# Designing a minibinder for a Mesorhizobium pentapeptide repeat protein

Our target is a pentapeptide repeat-containing protein from an unclassified Mesorhizobium.

The target sequence, possibly a single domain: MRASLADSTAKGARFDRIEAYRTDFSRMDAQGAVFASAEMQRSNFQGANLTNVDFTKAELGRAQFHDADISGSRFSFANLARADFRGATFTAPIDFDRAFFFLTRIEGVDLSNSAGLSQWQLNMACGDARTELPSGLTRPEDWPCQFQQE

The minibinder we start from: MKELNFGNAPITADELKFVVDNMVKFYKDELKYEDDPDDKKIIKLLIAHYKELSKKLAAAIASGQKTVN

A model of the two together, with the target as the first chain:
């Protein structure tokens, strides 16, 4: 079932473990909310205020974060396969410890303030020459990914 | 479909099991939206492959193995 919470206000709300597949969260003000272990595959967070949000263990496959502010959020152990972070804002540390980055779109994204990133996570992701990395990590040779030309 | 590729980056057995379990979750979701019957068969085979690898990794972890090659 697809629902819409677009333009809503839900600061500090607890949405842990909800089932919200293909849900429209665009422009939602969810500062400080909890989405831990939530099922949100293919959901739209475009333009949302997601500052200091807990996405621990969330299922976010193919979710869209264009123009979202995710500063200070936790994605520890989250499934971010094919999630799209292009255009998202990262002005405070983001915890990506053990996040699943399979084909995650990070072209042009500044990850330099990210915590918990390991090289094996980046090697499965899709960035480009503009993607900025924390110190000690290197840009994979196979960036950018070529699936867009199919 | 892109295969897992870690290059020469080190990865522990626990990390690899986490990755493999999430590959299963990813392909299960892809299966929900796949309309081509031949591609459905391929996705089901990938799911089975990663489930079997998860079992092998679980056994290796239980025996005290900390890293994979």
């Amino acid at each position: 079932m697809r629902a819409s919470l677009a333009d809503s206000t839900a600061k500090g709300a607890r949405f842990d473990r909800i089932e919200a597949y293909r849900t429209d969260f665009s422009r939602m003000d969810a500062q400080g909310a909890v989405f831990a272990s939530a099922e949100m595959q293919r959901s739209n967070f475009q333009g949302a205020n997601l500052t200091n949000v807990d996405f621990t263990k969330a299922e976010l496959g193919r979710a869209q974060f264009h123009d979202a502010d995710i500063s200070g959020s936790r994605f520890s152990f989250a499934n971010l396969a094919r999630a799209d972070f292009r255009g998202a804002t990262f002005t405070a540390p983001i915890d990506f410890d053990r996040a699943f980055f399979f084909l995650t779109r990070i072209e042009g994204v500044d990850l330099s303030n990210s915590a918990g990133l390991s090289q094996w996570q980046l090697n499965m992701a899709c960035g480009d020459a503009r993607t900025e990395l924390p110190s000690g990590l290197t840009r994979p040779e196979d960036w950018p990914c070529q699936f867009q030309q199919e | 479909m892109k295969e897992l590729n870690f290059g020469n980056a080190p990865i522990t057995a626990d990390e690899l099991k986490f990755v493999v379990d999430n590959m299963v979750k990813f392909y299960k979701d892809e299966l929900k939206y796949e309309d081509d019957p031949d591609d459905k068969k391929i996705i089901k085979l990938l799911i089975a492959h990663y489930k079997e690898l998860s079992k092998k990794l679980a056994a290796a972890i239980a025996s005290g193995q900390k890293t994979v090659n």

Every structure and every effect on binding here is a computed prediction, not a measurement.

## Pro10 to Ala

We begin in the binder's N-terminal loop, with Pro10 to Ala, and the prediction is a probable wash. Proline only grazes the target's Trp120, and so does alanine. Proline's ring restricts the backbone, but this spot apparently manages without that restraint. Our starting sequence remains the working design.

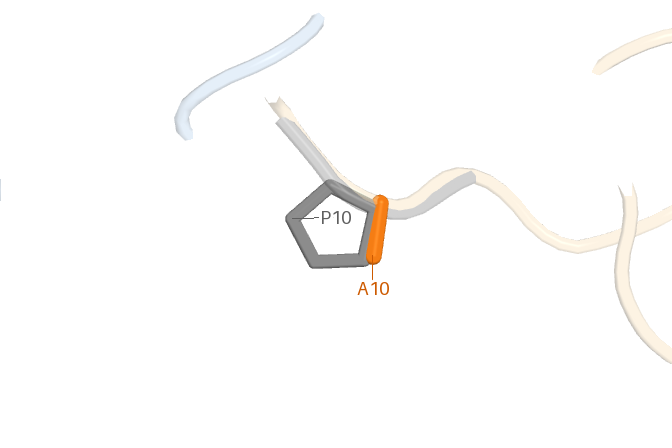
Pro10 to Ala, with no target residue near enough to draw; close-ups show the old side chain in gray, the new one in orange and target residues in blue. In every panel, a dashed line is a polar contact in that particular model; the description keeps to bonds found in a majority of the models.

## Leu4 to Ile

Against the working design, Leu4 to Ile likely ties on predicted binding. Both side chains reach from the binder's loop to the target's Phe102, although the binder's Lys2 loses touch with that ring in the variant. The two isomers are similarly greasy, which may be all that matters here. We keep leucine.

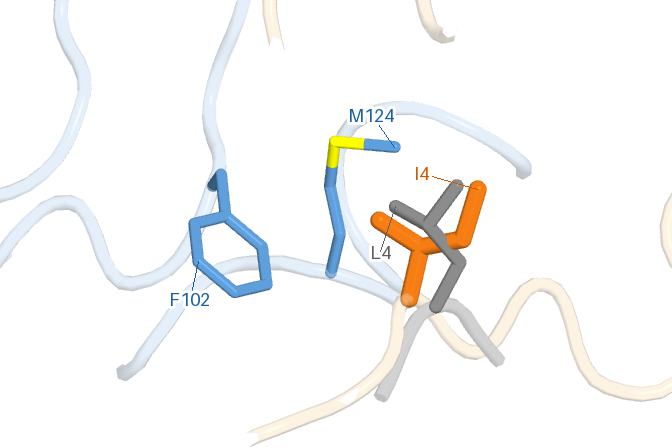
Leu4 to Ile, with the target's Phe102 and Met124.

## Glu15 to His

Glu15 to His, in the binder's first helix, is a predicted loss for binding. Glutamate lies against the target's Trp120 and hydrogen-bonds to it. Histidine rests against Trp120 and Arg98 but makes no such bond. The binder's Ala9 also lets go of the target's Gln119, and its Phe18 of Arg98. Perhaps a flexible acid suits this tryptophan and arginine better than a rigid ring does. Glutamate stays.

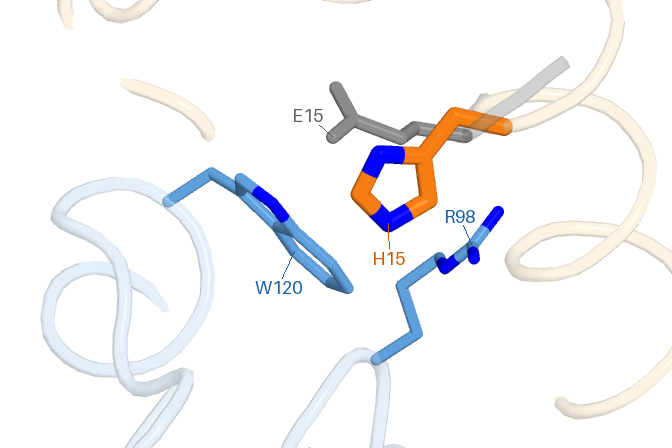
Glu15 to His, with the target's Arg98 and Trp120.

## Phe18 to Val

One turn along the helix, we try Phe18 to Val on the target: a probable wash, as modelled. Phenylalanine spans the target's Phe77 and Arg98, while the shorter valine reaches only Phe77. So the aromatic ring seems dispensable, at least with a hydrophobic group in its place. The working design is unchanged.

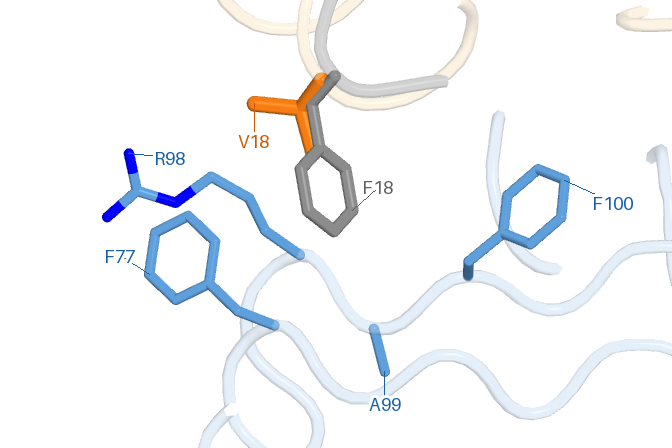
Phe18 to Val, with the target's Phe77, Arg98, Ala99 and Phe100.

## Met23 to Phe

Compared with the working design, Met23 to Phe likely loses on predicted binding. Either residue lies against the target's Phe100 and Phe102, so look at the surroundings. The binder's Lys2 and Leu4 both come off Phe102, and its Glu15 loses the hydrogen bond to Trp120. Lys2 instead touches the target's Met124 and bonds to the backbone of Asn123 and Ala125.

My reading is that methionine bends to fit these aromatics, while a stiff ring displaces its neighbors. We keep methionine.

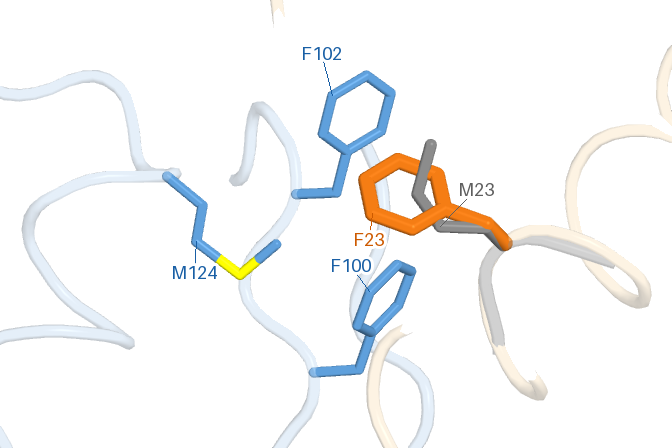
Met23 to Phe, with the target's Phe100, Phe102 and Met124.

## Ile11 to Asp

Back in the loop, Ile11 to Asp is a computed loss for binding. Isoleucine covers part of the target's Trp120, whereas aspartate finds no stable partner. The binder's Phe6 loses both Trp120 and its backbone hydrogen bond to Asn123, and Leu4 leaves the target's Phe102.

The binder's Lys2 and Gly7 form new bonds to Asn123, evidently without making up the difference. A short, charged side chain is probably poor cover for an indole ring, and isoleucine stays.

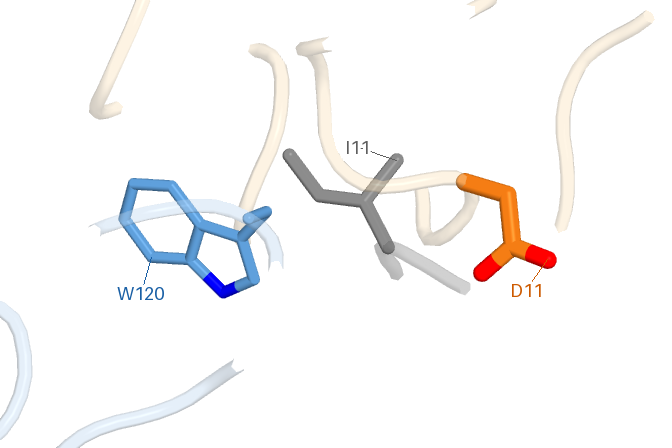
Ile11 to Asp, with the target's Trp120.

## Leu16 to Tyr and Ser63 to Ala

This trial pairs Leu16 to Tyr, in the binder's first helix, with Ser63 to Ala, in its second: a probable improvement in predicted binding. Neither position holds a steady contact with the target, before or after, and the binder's Phe18 actually loses the target's Arg98.

The contacts don't explain this gain. Alanine generally favors helices more than serine does, so an effect on the binder's own fold is conceivable, but we cannot credit either replacement alone. Both enter the working design.

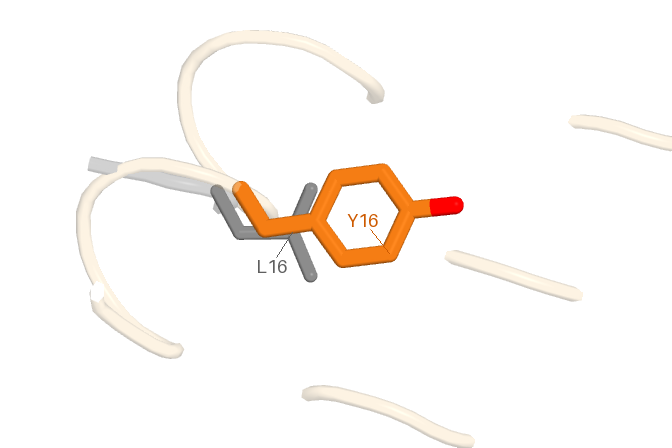
Leu16 to Tyr, with no target residue close enough to show.

## Ile11 to Leu and Glu30 to Gln

Against the updated working design, Ile11 to Leu together with Glu30 to Gln likely loses on computed binding. Leucine preserves the loop's contact with the target's Trp120. Over in the first helix, glutamate forms salt bridges with the target's Arg42 and Arg62, while glutamine merely brushes Arg62.

An amide has nearly the shape of a carboxylate but lacks its charge, so the missing salt bridges are the natural suspect. That remains an inference, since the replacements come together. We take neither.

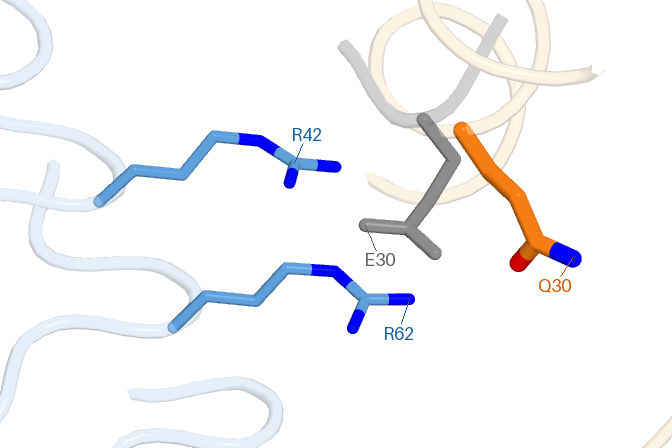
Glu30 to Gln, with the target's Arg42 and Arg62.

## Val19 to Ala

Val19 to Ala is a predicted gain for binding. From the first helix, valine touches the target's Phe100, Trp120 and Met124, and alanine retains only Phe100. But watch the rest of the binder. Leu4 picks up the target's Phe100, Phe18 regains Arg98, and Asn22 adds a backbone hydrogen bond to Asn79.

Plausibly the smaller side chain lets the helix settle closer, and alanine is also more comfortable in a helix than branched valine. A residue can touch less while its neighbors fit better. Alanine joins the working design.

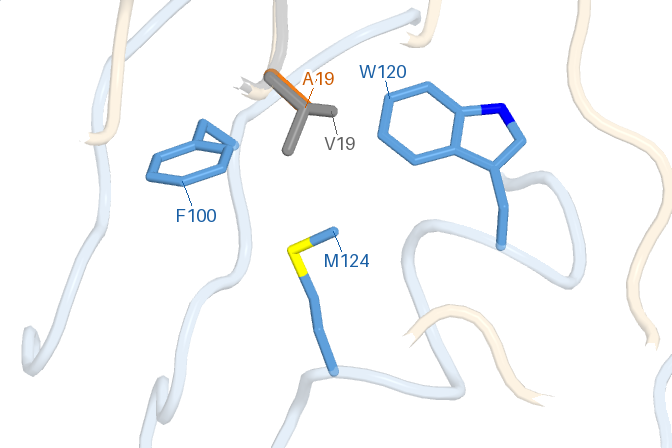
Val19 to Ala, with the target's Phe100, Trp120 and Met124.

## Lys2 to Arg

Now Lys2 to Arg, near the binder's N-terminus: the prediction is a probable wash. Both residues lie along the target's Phe102 and Leu103. Each has a long aliphatic stem ending in a positive charge, and presumably either stem can cover this hydrophobic patch. We stay with lysine.

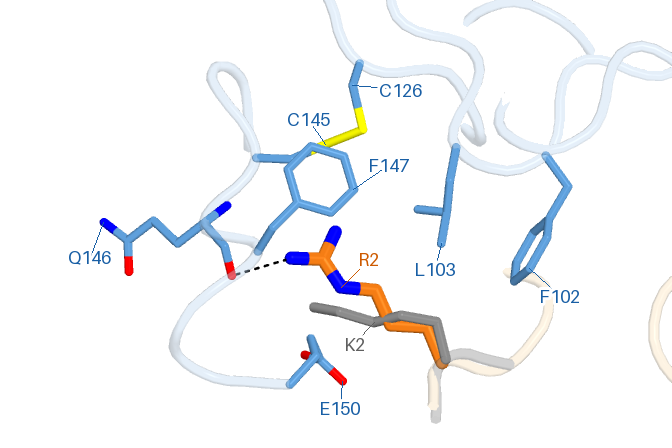
Lys2 to Arg, with nearby target residues including Phe102, Leu103, Phe147 and Glu150.

## Ala13 to Ile

Set against the working design, Ala13 to Ile likely ties on modelled binding. Neither residue makes a lasting target contact from this spot early in the first helix, so the added bulk seems to have nothing to grip. The binder's Phe18 slips off the target's Arg98 again, at no evident cost. Alanine remains.

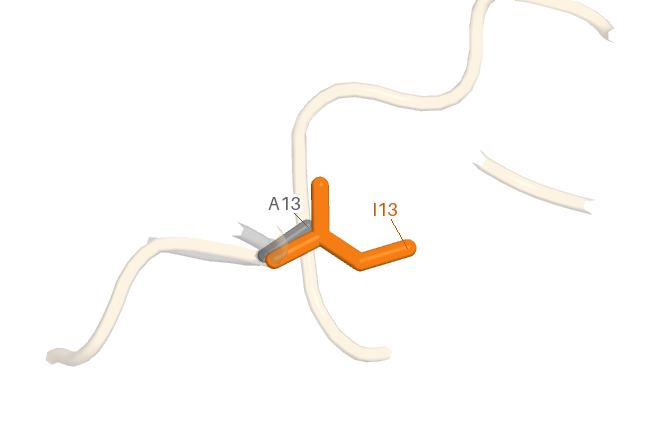
Ala13 to Ile, with no target residue within drawing range.

## Phe18 to Met

Phe18 to Met is a computed gain for binding. Methionine lies against the target's Phe77 and Arg98, just as phenylalanine does, while the binder's Leu4 gives up a contact with the target's Met124. Those contacts alone don't account for the gain.

Recall that valine ties here, in an earlier design. Methionine may offer the reach that valine lacks along with a flexibility that phenylalanine lacks. We carry it into the working design.

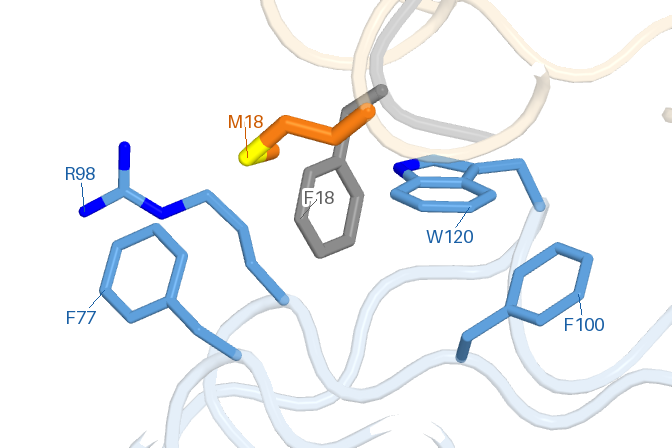
Phe18 to Met, with the target's Phe77, Arg98, Phe100 and Trp120.

## Asp21 to Glu

We try Asp21 to Glu on the target: probable impairment, and the predicted drop is large. The replacement keeps the charge and lengthens this first-helix side chain by one methylene. Neither version steadily touches the target, yet the binder shifts its position on it. No direct contact tells us why, and we keep aspartate.

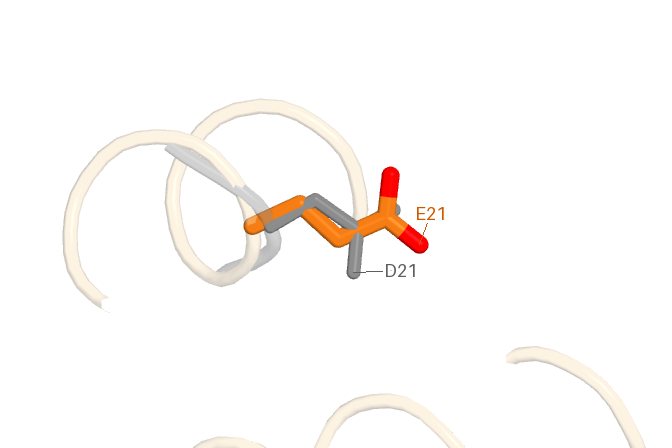
Asp21 to Glu, with the old binder laid onto the new pose and no target residue near enough to draw.

## Asn5 to Arg

Against the working design, Asn5 to Arg likely loses on predicted binding, by a wide margin. Asparagine, in the binder's loop, only skims the target's Asn123 and Met124. With arginine, the binder cannot be placed on the target with confidence, so we have no reliable new contacts to read. A long, charged residue might unsettle the loop, but that is conjecture. Asparagine stays.

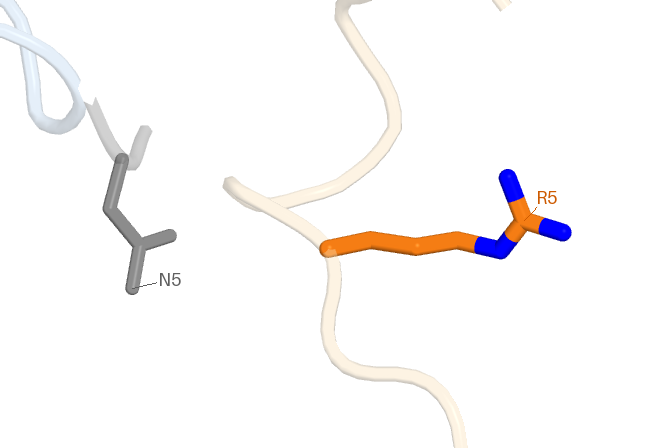
Asn5 to Arg, with the variant laid onto the earlier design's pose and no target residue close enough to show.

## Ile11 to Asn

Ile11 to Asn is a large predicted loss for binding. Asparagine fails to hold isoleucine's contact with the target's Trp120. The binder's Phe6 loses Met124 and its backbone bond to Asn123, and Ala9 comes away from the target's Gln119.

Asparagine is neutral, so charge is probably not the whole trouble with aspartate here. Both polar residues abandon the tryptophan, while leucine keeps it, albeit in a pair that loses overall. I infer that hydrophobic contact here helps anchor the loop. We keep isoleucine.

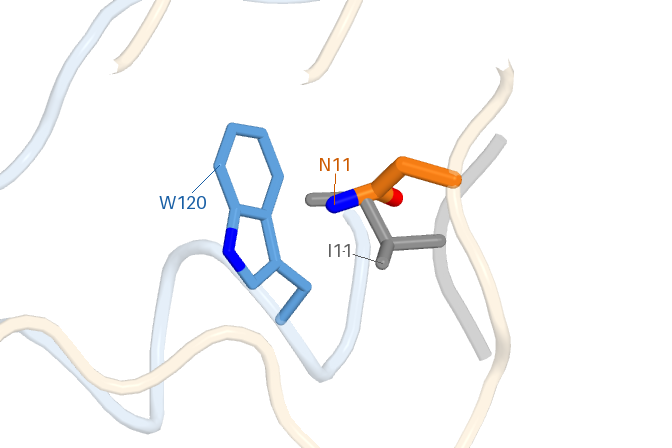
Ile11 to Asn, with the target's Trp120.

## Met1 to Val

At the binder's very tip, Met1 to Val is a probable impairment, and a severe one in the prediction. Neither residue has a stable contact with the target, but the binder sits differently after the replacement. The contacts leave this unexplained, and methionine remains.

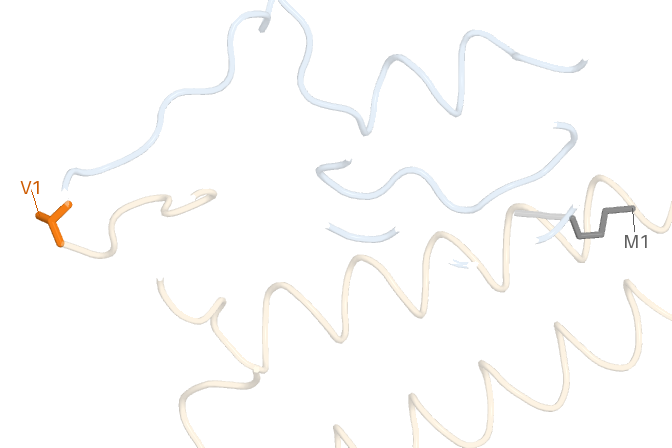
Met1 to Val, with the old binder laid onto the new pose and no target residue within drawing range.

## Phe6 to Leu

Compared with the working design, Phe6 to Leu likely ties on computed binding. Leucine keeps this loop position's contact with the target's Trp120 and its backbone hydrogen bond to Asn123. It loses the target's Met124, which the binder's Leu4 then picks up. The neighbor may be compensating for the smaller side chain. We retain phenylalanine.

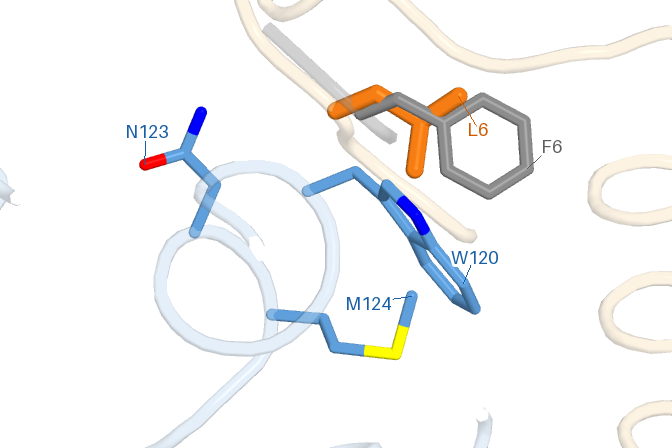
Phe6 to Leu, with the target's Trp120, Asn123 and Met124.

## Tyr33 to Glu

Tyr33 to Glu is a heavy predicted loss for binding. Tyrosine, at the far end of the binder's first helix, lies against the target's Arg22 and Arg42. You might expect an acid to suit arginines, but with glutamate we get no trustworthy placement of the binder. An aromatic face can stack against arginine, and that may be what this spot needs, though we have no dependable variant structure to check. Tyrosine stays.

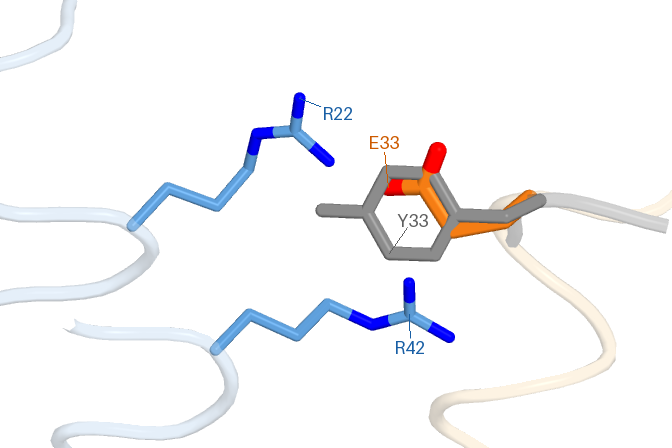
Tyr33 to Glu, with the variant laid onto the earlier design's pose beside the target's Arg22 and Arg42.

## What this target wants from a binder

Our best design overall carries Leu16 to Tyr, Phe18 to Met, Val19 to Ala and Ser63 to Ala. Its predicted binding is far better than at the start, and its interface is modelled with confidence.

Here is its sequence: MKELNFGNAPITADEYKMAVDNMVKFYKDELKYEDDPDDKKIIKLLIAHYKELSKKLAAAIAAGQKTVN

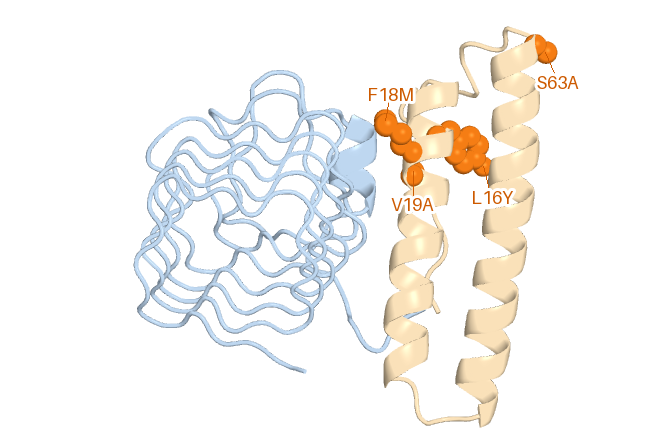
The whole final complex, with the target in pale blue, the binder in pale orange and the side chains that differ from the start as orange spheres.

The predictions favor hydrophobic cover for the target's Trp120, supplied by the binder's Ile11 and by Phe or Leu at position 6, whose backbone bonds to the target's Asn123. The binder's Glu15 borders that tryptophan and fares better than histidine.

In the middle of the interface, they favor small or flexible side chains: the binder's Met18 against the target's Phe77 and Arg98, Ala19 against Phe100, and Met23 against Phe100 and Phe102. The binder's Asn22 and Phe26, never varied, add a hydrogen bond to the target's Asn79 and packing around Ala81, Arg82 and Phe102.

At the arginine-rich end, they favor acids alongside an aromatic ring. The binder's Asp29 and Glu30 pair with the target's Arg42, Glu30 also with Arg62, and Tyr33 rests on Arg22 and Arg42. Nearby, the binder's Lys25 pairs with the target's Glu39.

Finally, the predictions argue against short polar residues at binder position 11, phenylalanine at 23, glutamate at 33 and, less certainly, removing the charge at 30. They also favor leaving the binder's Met1, Asn5 and Asp21 alone, since even a residue that hardly meets the target can change how the whole binder is predicted to sit.